Tuning a minibinder against tRNA-specific adenosine deaminase

The target is a bacterial tRNA-specific adenosine deaminase, an enzyme that converts adenosine to inosine in transfer RNA.

Target sequence: MDDMYWMEQALEQARRAQAVGEVPVGAVLVADSRVIGTGRNAPVSTRDPTAHAEIGALRSAADARGNYRLPGTVLYVTVEPCTMCVGAIVHARVARVVFGAAEPKAGASDLFADARYNHRVAVTGGVLAEECGALLSAFFRSRRGSV

The starting design is a helical minibinder of 94 residues.

Starting sequence: MSEEKEEIVKALAALEFAEDKADLKLGEAELVKKIEKEEEKLFKKLTPEEQREANKLLSEGTPEEIKKGYEIYKEGGGSDDPELLEKLAKIFDQ

Here is the predicted structure of the unmutated complex.
């Protein structure tokens, strides 16, 4: 199964966030050809400023394994991770992150290479970027129309 | 859990401790990469439940218990990378 297959799983999580009125960002954490954690953006509904899709996927997987360390895993997220999520991904010892749409304001994927981090995360961007970006654009467009 | 698996769990916890110690300093990406490669070899021999036991030992173990895991790692063949062995010795013998 390739990166596009897993990003489609992350997109499904993003649509779940959209369905409850959250900005549609989704994530899955993959190991051994299996999804071991899922997450969707939920800061408004959970009143939790850390409830990004990446954090949800990491927490879901860590709970199932009973361990905050998640080595050998690949995180798929529909939007470029922000500074907070970069830190969490590195601390979880995730091996690789794959993101869809770039985020020009808050995206921080360049920080995976920052000299302050010793754990190295492989980074791939642009997977299904048009689909991931279109979902965000449609969400914000629909909100403007709902006013 | 078998005696062989218990030894792997202890060795893994020692390597994870060494990684955490290395991670306290800037500029240790090469050392951390070497440690993580060794962790991967051990990690693959364990079930998720056994991996959890290594995390429990890391969080709850005494310094003596963690150092014992390092001795087990060395006695089990360790690494053939002399730079890694030297760095690990500094972490556990200092």
């Amino acid at each position: 199964m390739d990166d596009m297959y897993w990003m489609e799983q992350a997109l499904e999580q993003a649509r779940r966030a959209q369905a409850v009125g959250e900005v549609p960002v989704g994530a899955v954490l993959v190991a051994d050809s299996r999804v071991i954690g899922t997450g969707r953006n939920a800061p408004v509904s959970t009143r939790d400023p850390t409830a990004h899709a990446e954090i949800g996927a990491l927490r879901s997987a860590a709970d199932a394994r009973g361990n905050y360390r998640l080595p050998g895993t690949v995180l798929y997220v529909t939007v470029e991770p922000c500074t907070m999520c970069v830190g969490a991904i590195v601390h979880a010892r995730v091996a690789r992150v794959v993101f869809g749409a770039a985020e020009p304001k808050a995206g921080a994927s360049d920080l995976f290479a920052d000299a302050r981090y010793n754990h190295r995360v492989a980074v791939t961007g642009g997977v299904l970027a048009e689909e991931c970006g279109a979902l965000l654009s449609a969400f914000f467009r629909s909100r403007r129309g709902s006013v | 859990m078998s005696e062989e698996k218990e030894e792997i769990v202890k060795a893994l916890a020692a390597l994870e401790f060494a990684e955490d110690k290395a991670d306290l300093k800037l500029g240790e990406a090469e050392l951390v990469k070497k440690i993580e490669k060794e962790e991967e070899k051990l990690f693959k021999k364990l079930t998720p439940e056994e991996q959890r036991e290594a995390n429990k030992l890391l969080s709850e173990g005494t310094p003596e218990e963690i150092k014992k895991g390092y001795e087990i790692y060395k006695e089990g063949g360790g690494s053939d990378d002399p730079e890694l062995l030297e760095k690990l010795a500094k972490i556990f013998d200092q």

The site on the target takes in a helix end at D63 to R65, the following loop through N67, R69 and P71, and loop residues R93, N118 and H119. Every structure and binding effect described here is computed, and none is measured in a laboratory. Each variant mutates the running best, which is initially the starting design.

Variant 1. Binder R52, in helix 3, hydrogen bonds to the backbone of target R65 and rests against G66. What happens when R52E reverses its charge?

Result: The variant ranks worse, and its position on the target is uncertain. Glutamate is shorter and cannot donate a hydrogen bond to a backbone carbonyl, which may explain the loss.

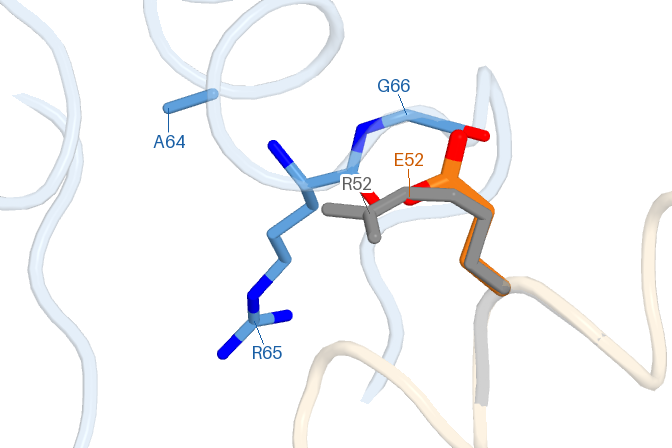
R52E overlaid on the earlier pose near target A64, R65 and G66, with the old side chain gray, the new one orange and target residues blue. These views use one predicted model apiece and draw its polar contacts as dashes; a bond that most other predictions lack is treated as absent in the text.

Variant 2. Binder A22, in helix 1, only grazes target N118. How does A22P fare?

Result: It is predicted to bind more weakly, with no reliable placement. Proline lacks a backbone NH and probably distorts the helix beside binder D23, which contacts the target.

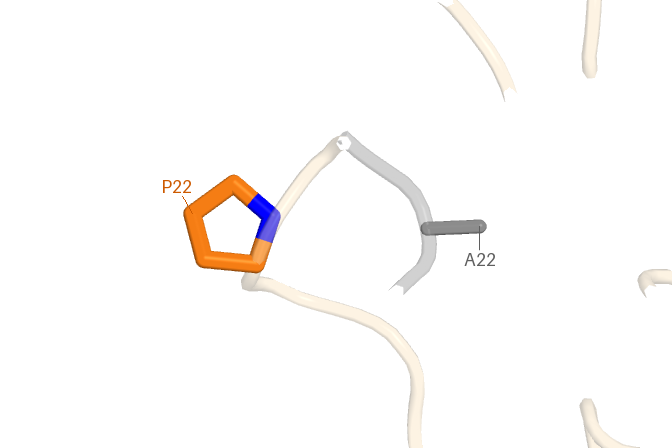
A22P overlaid on the earlier pose, with no target residue close enough to draw.

Variant 3. Binder E36, in helix 2, lies against target H119 and hydrogen bonds to it, while binder R52 reaches target R65 and G66. What do E36D and R52H do together?

Result: The pair ranks worse and has no dependable binding mode. Both side chains are shorter and may miss their partners, but their effects cannot be separated.

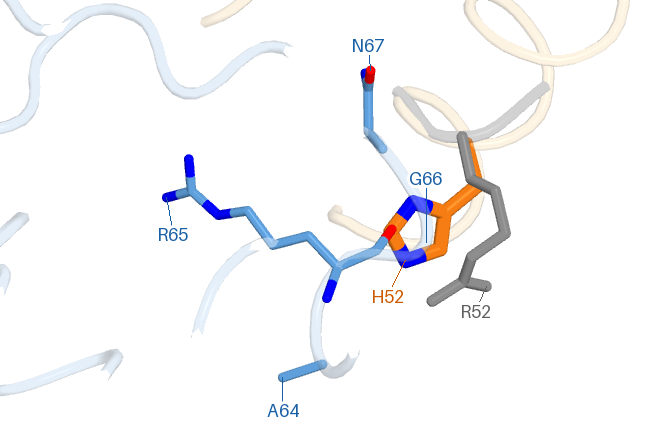
R52H overlaid on the earlier pose near target A64, R65, G66 and N67.

Variant 4. Binder E19, in helix 1, forms salt bridges with target R69 and R93. How does E19M, an uncharged side chain of similar length, compare?

Result: Predicted binding weakens, and the docking is unresolved. Methionine cannot pair with arginine's charge, so the acid seems to matter here.

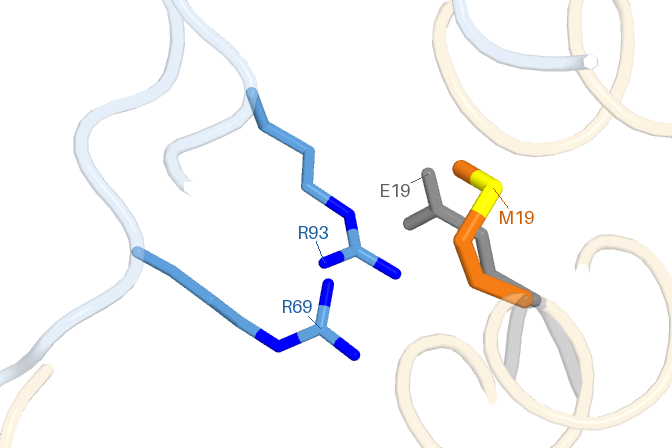
E19M overlaid on the earlier pose near target R69 and R93.

Variant 5. Binder D23, also in helix 1, forms a salt bridge with target R93 and a hydrogen bond with N118. What follows from D23A?

Result: This variant ranks worse and cannot be placed with confidence. Alanine favors helices but can make neither side-chain interaction, the likely cost.

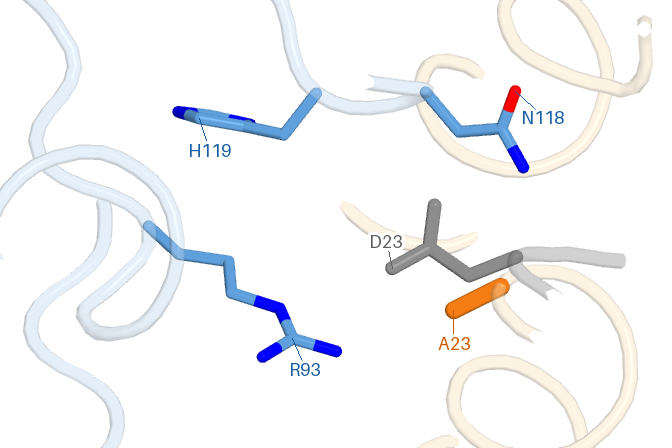
D23A near target R93, N118 and H119.

Variant 6. Binder P48, in helix 3, brushes target R65. What is the effect of the more flexible, polar P48Q?

Result: Weaker binding is predicted, without a trustworthy pose. So light a contact does not explain this; proline's rigidity may help set the start of the helix.

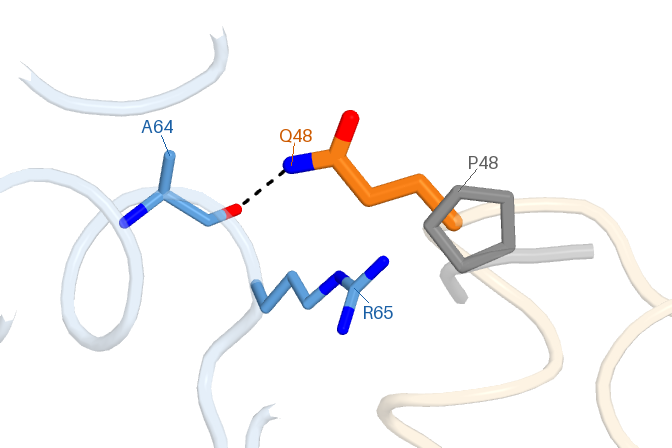
P48Q near target A64 and R65.

Variant 7. Binder D23 links target R93 and N118, and binder E36 contacts target H119. What if D23E lengthens the first acid while E36Q neutralizes the second?

Result: The combination ranks worse, leaving the complex ill defined. Altered reach, lost charge or both could be responsible.

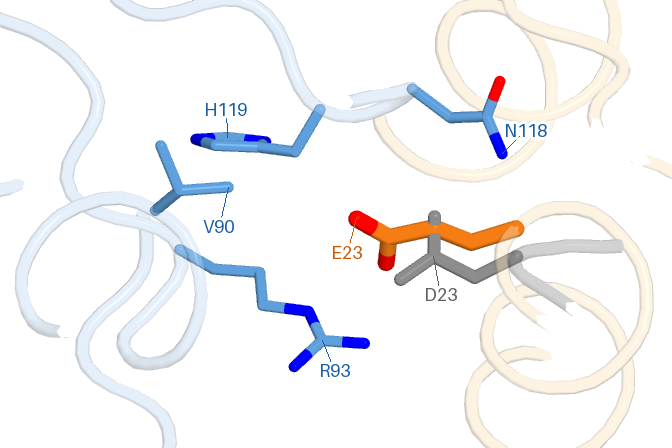
D23E overlaid on the earlier pose near target V90, R93, N118 and H119.

Variant 8. Binder E16, in helix 1, meets target R69 through packing and a backbone hydrogen bond, and binder N55, in helix 3, touches target N67. How do E16D and N55Y fare together?

Result: They are predicted to bind more weakly, with no clear placement. Aspartate may pack less well or tyrosine may crowd the loop; neither is tested alone.

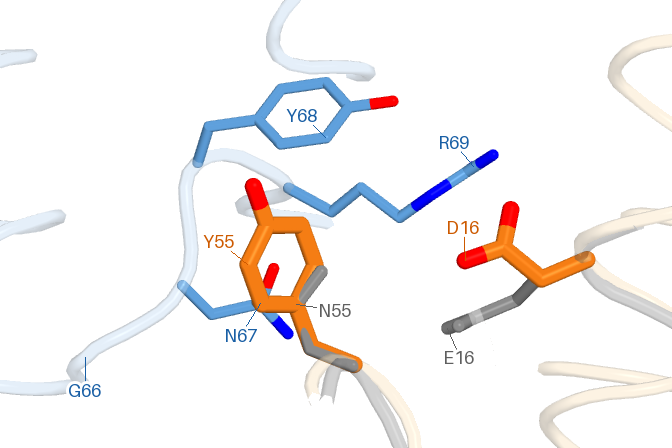
N55Y and E16D overlaid on the earlier pose near target G66, N67, Y68 and R69.

Variant 9. Binder F43, in helix 2, sits against target P71. What happens when F43M trades the ring for a flexible hydrophobic chain?

Result: The variant ranks far better and becomes the running best. M43 still meets target P71. Binder E16 gains a hydrogen bond to target N67, binder E19 settles against target R93, and binder G27 gains a backbone hydrogen bond to target N118. Binder R52 gives up its bond to target R65. Methionine probably molds to the surface, letting the whole binder seat better.

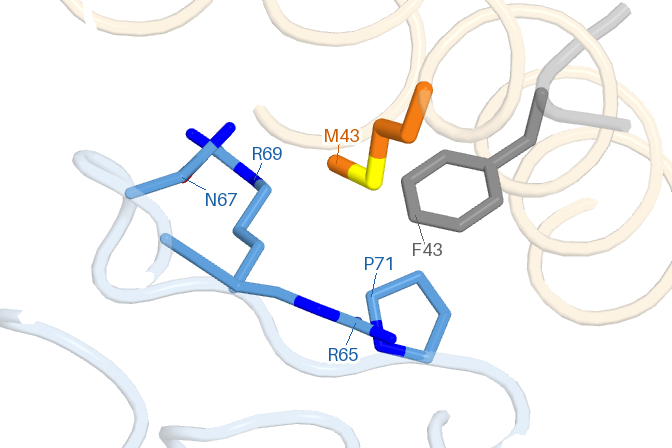
F43M near target R65, N67, R69 and P71.

Variant 10. In the running best, binder R52 hydrogen bonds to the backbone of target D63 and still touches G66. What does R52E do in this setting?

Result: It ranks far worse, and the pose becomes unreliable. Together with variant 1, this suggests that the target's helix end suits a long, positive hydrogen-bond donor.

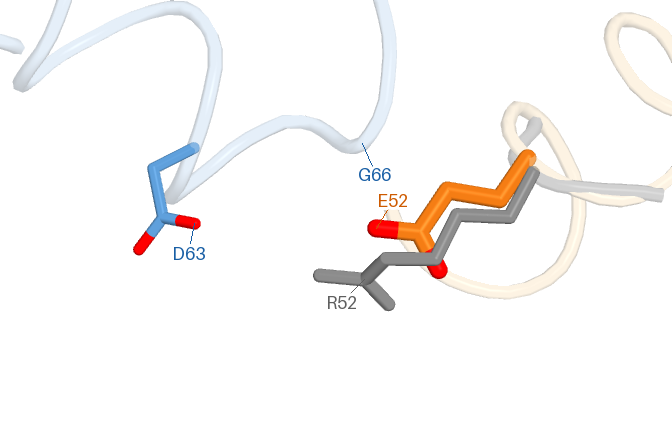
R52E overlaid on the earlier pose near target D63 and G66.

Variant 11. Binder K25, in the loop between helices 1 and 2, makes a backbone hydrogen bond with target N118. Does the smaller side chain of K25S make a difference?

Result: Predicted binding is far weaker, with no convincing docked structure. Serine has the same backbone groups, so the contact alone does not explain this. Lysine may help shape the loop.

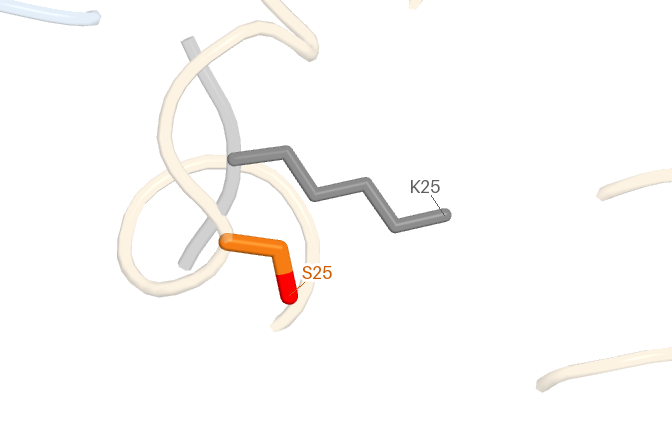
K25S, with no target residue close enough to draw.

Variant 12. Binder K25 still holds its backbone bond to target N118. What about K25E, which is longer than serine but negative?

Result: This one ranks worse. E25 makes no lasting target contact, binder G27 and E28 lose their backbone bonds to target N118, and binder L26 leaves target R116. Binder D23 gains a backbone bond to target N118. The loop seems to shift without lysine, whose positive charge may stabilize this acidic stretch.

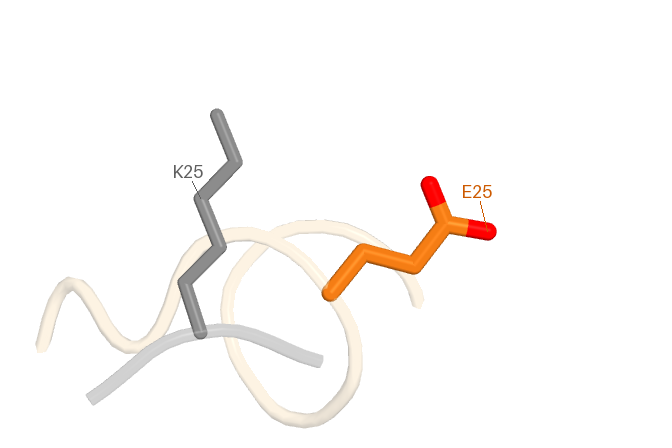
K25E with the old binder overlaid on the new pose and no target residue close enough to draw.

Variant 13. In the running best, binder D23 hydrogen bonds to target N118. How does D23T, small and polar but neutral, perform?

Result: The variant is predicted to bind far more weakly, and its placement is doubtful. As with alanine, losing the carboxylate near target R93 and N118 is a plausible cause.

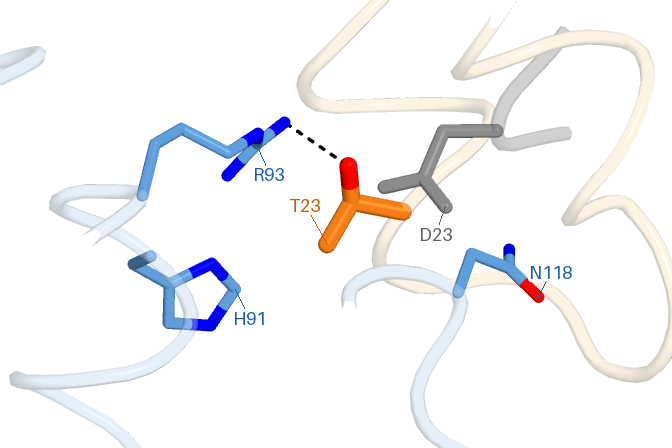
D23T near target H91, R93 and N118.

Variant 14. Binder K33, in helix 2, has no persistent target contact, while binder Q51, in helix 3, touches and hydrogen bonds to target N67. What do K33Q and Q51N bring?

Result: The pair ranks better, and both mutations join the running best. N51 keeps the target N67 contacts and adds G66, while Q33 makes no stable contact. Binder E39 gains a salt bridge with target R69, and binder M43 reaches target N67. A shorter amide may fit more snugly, or removing a positive charge may suit this arginine-rich site; the credit cannot be divided.

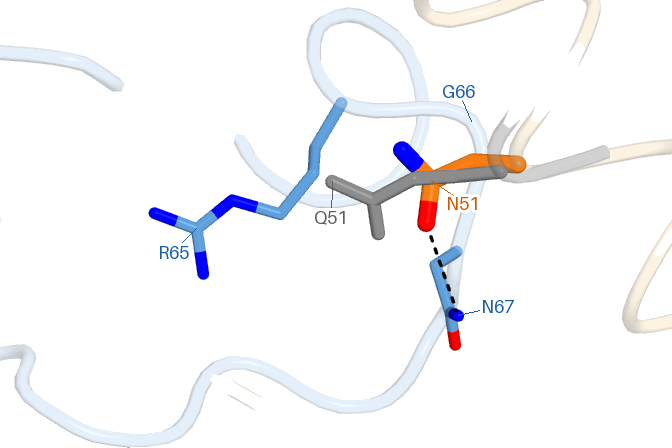
Q51N near target R65, G66 and N67.

Variant 15. Binder E28, in the loop, makes a backbone hydrogen bond with target N118, and binder K44, in helix 2, forms a salt bridge with target D32. How do E28D and K44Y compare?

Result: Together they rank worse. Y44 loses the salt bridge, and D28 only skims target N118. Binder K25 and G27 lose their backbone bonds to that residue, though binder D23 gains one, and binder L26 leaves target R116. Either the shifted loop or the missing charge pair could contribute.

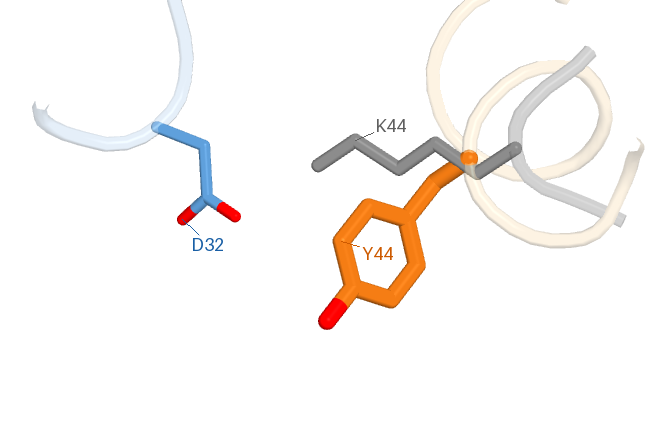
K44Y near target D32.

Variant 16. Binder L26, in the same loop, leans on target R116. What comes of making it acidic with L26E?

Result: The variant is predicted to bind more tightly and becomes the running best. E26 only grazes target N118 and shows no salt bridge to R116. Binder A22 gains a backbone hydrogen bond to target N118 and binder N55 a hydrogen bond to target N67, while binder D20 loses its salt bridge with target R93. The benefit seems indirect, perhaps from loop shape or overall charge.

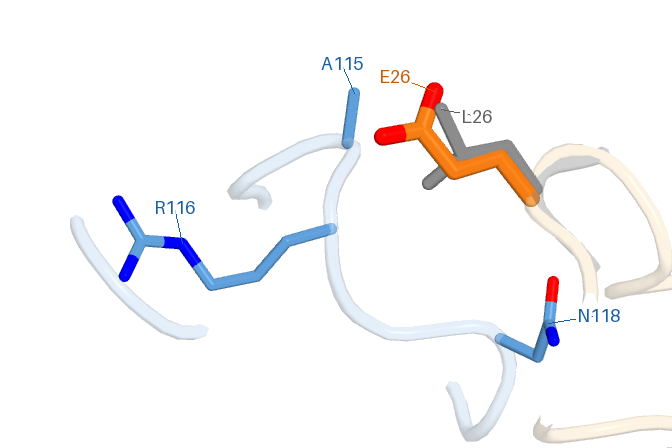
L26E near target A115, R116 and N118.

Variant 17. Binder A29, in helix 2, touches target N118 and R120 and makes a backbone hydrogen bond to N118. Binder M43 lies against target R65, N67 and P71. What happens with A29H and the reversal M43F?

Result: The variant ranks far worse. H29 adds hydrogen bonds to target R120 and the Y117 backbone, and F43 touches target N67, R69 and P71. However, binder E39, E40 and K44 lose their contacts with target R69, P71 and D32, respectively. Variant 9 makes phenylalanine a suspect, perhaps because it displaces helix 2, but histidine's share is unknown.

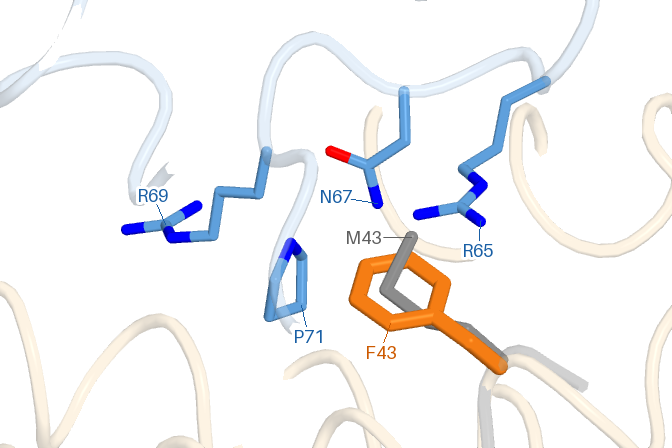
M43F near target R65, N67, R69 and P71.

Variant 18. Binder E28 retains its backbone hydrogen bond with target N118. What does E28D do alone?

Result: Predicted binding is far weaker. D28 keeps only a faint contact with target N118, and binder A22, K25 and G27 lose their backbone bonds to it. Binder D23 gains one, and binder Q33 meets target R120. The resemblance to variant 15 suggests that aspartate reshapes the loop.

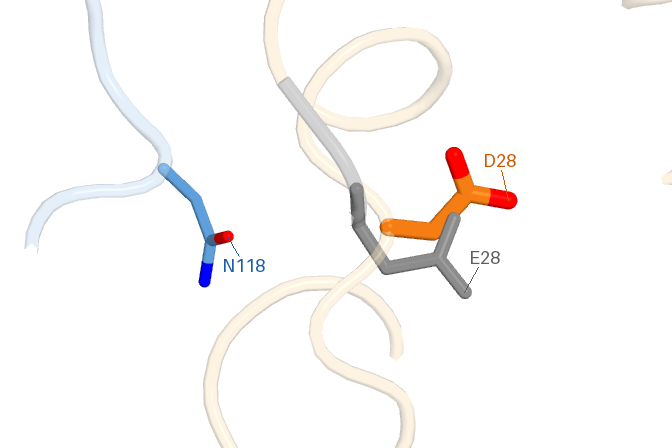
E28D near target N118.

The overall best is variant 16, which carries L26E, K33Q, F43M and Q51N. It ranks far better than the starting design, and its interface is predicted with confidence.

Final sequence: MSEEKEEIVKALAALEFAEDKADLKEGEAELVQKIEKEEEKLMKKLTPEENREANKLLSEGTPEEIKKGYEIYKEGGGSDDPELLEKLAKIFDQ

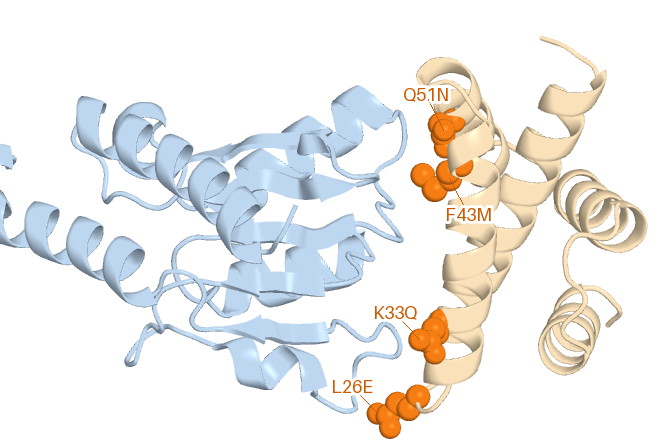
The final complex, with the target pale blue, the binder pale orange and side chains that differ from the start as orange spheres.

What does this target want from a binder? The predictions favor acidic side chains facing target R69 and R93, supplied by binder E16, E19, D20, D23, E36 and E39, with the most direct evidence for E19 and D23. They also favor a binder backbone that cradles target N118 from positions 22 to 29, with lysine at 25, glutamate at 26 and 28, and no proline at 22.

Against target P71, binder position 43 does better with flexible methionine than with phenylalanine. At the target's helix end, the predictions favor binder P48 and the long donor R52. Binder N51 and N55 offer small amides to target N67, and binder K44 pairs with target D32, though none of these is tested alone.

Avoid removing the acid at binder position 19 or 23, or putting one at 52. Be wary of even conservative mutations in the loop, where a side chain can influence predicted binding although the contact runs through the backbone.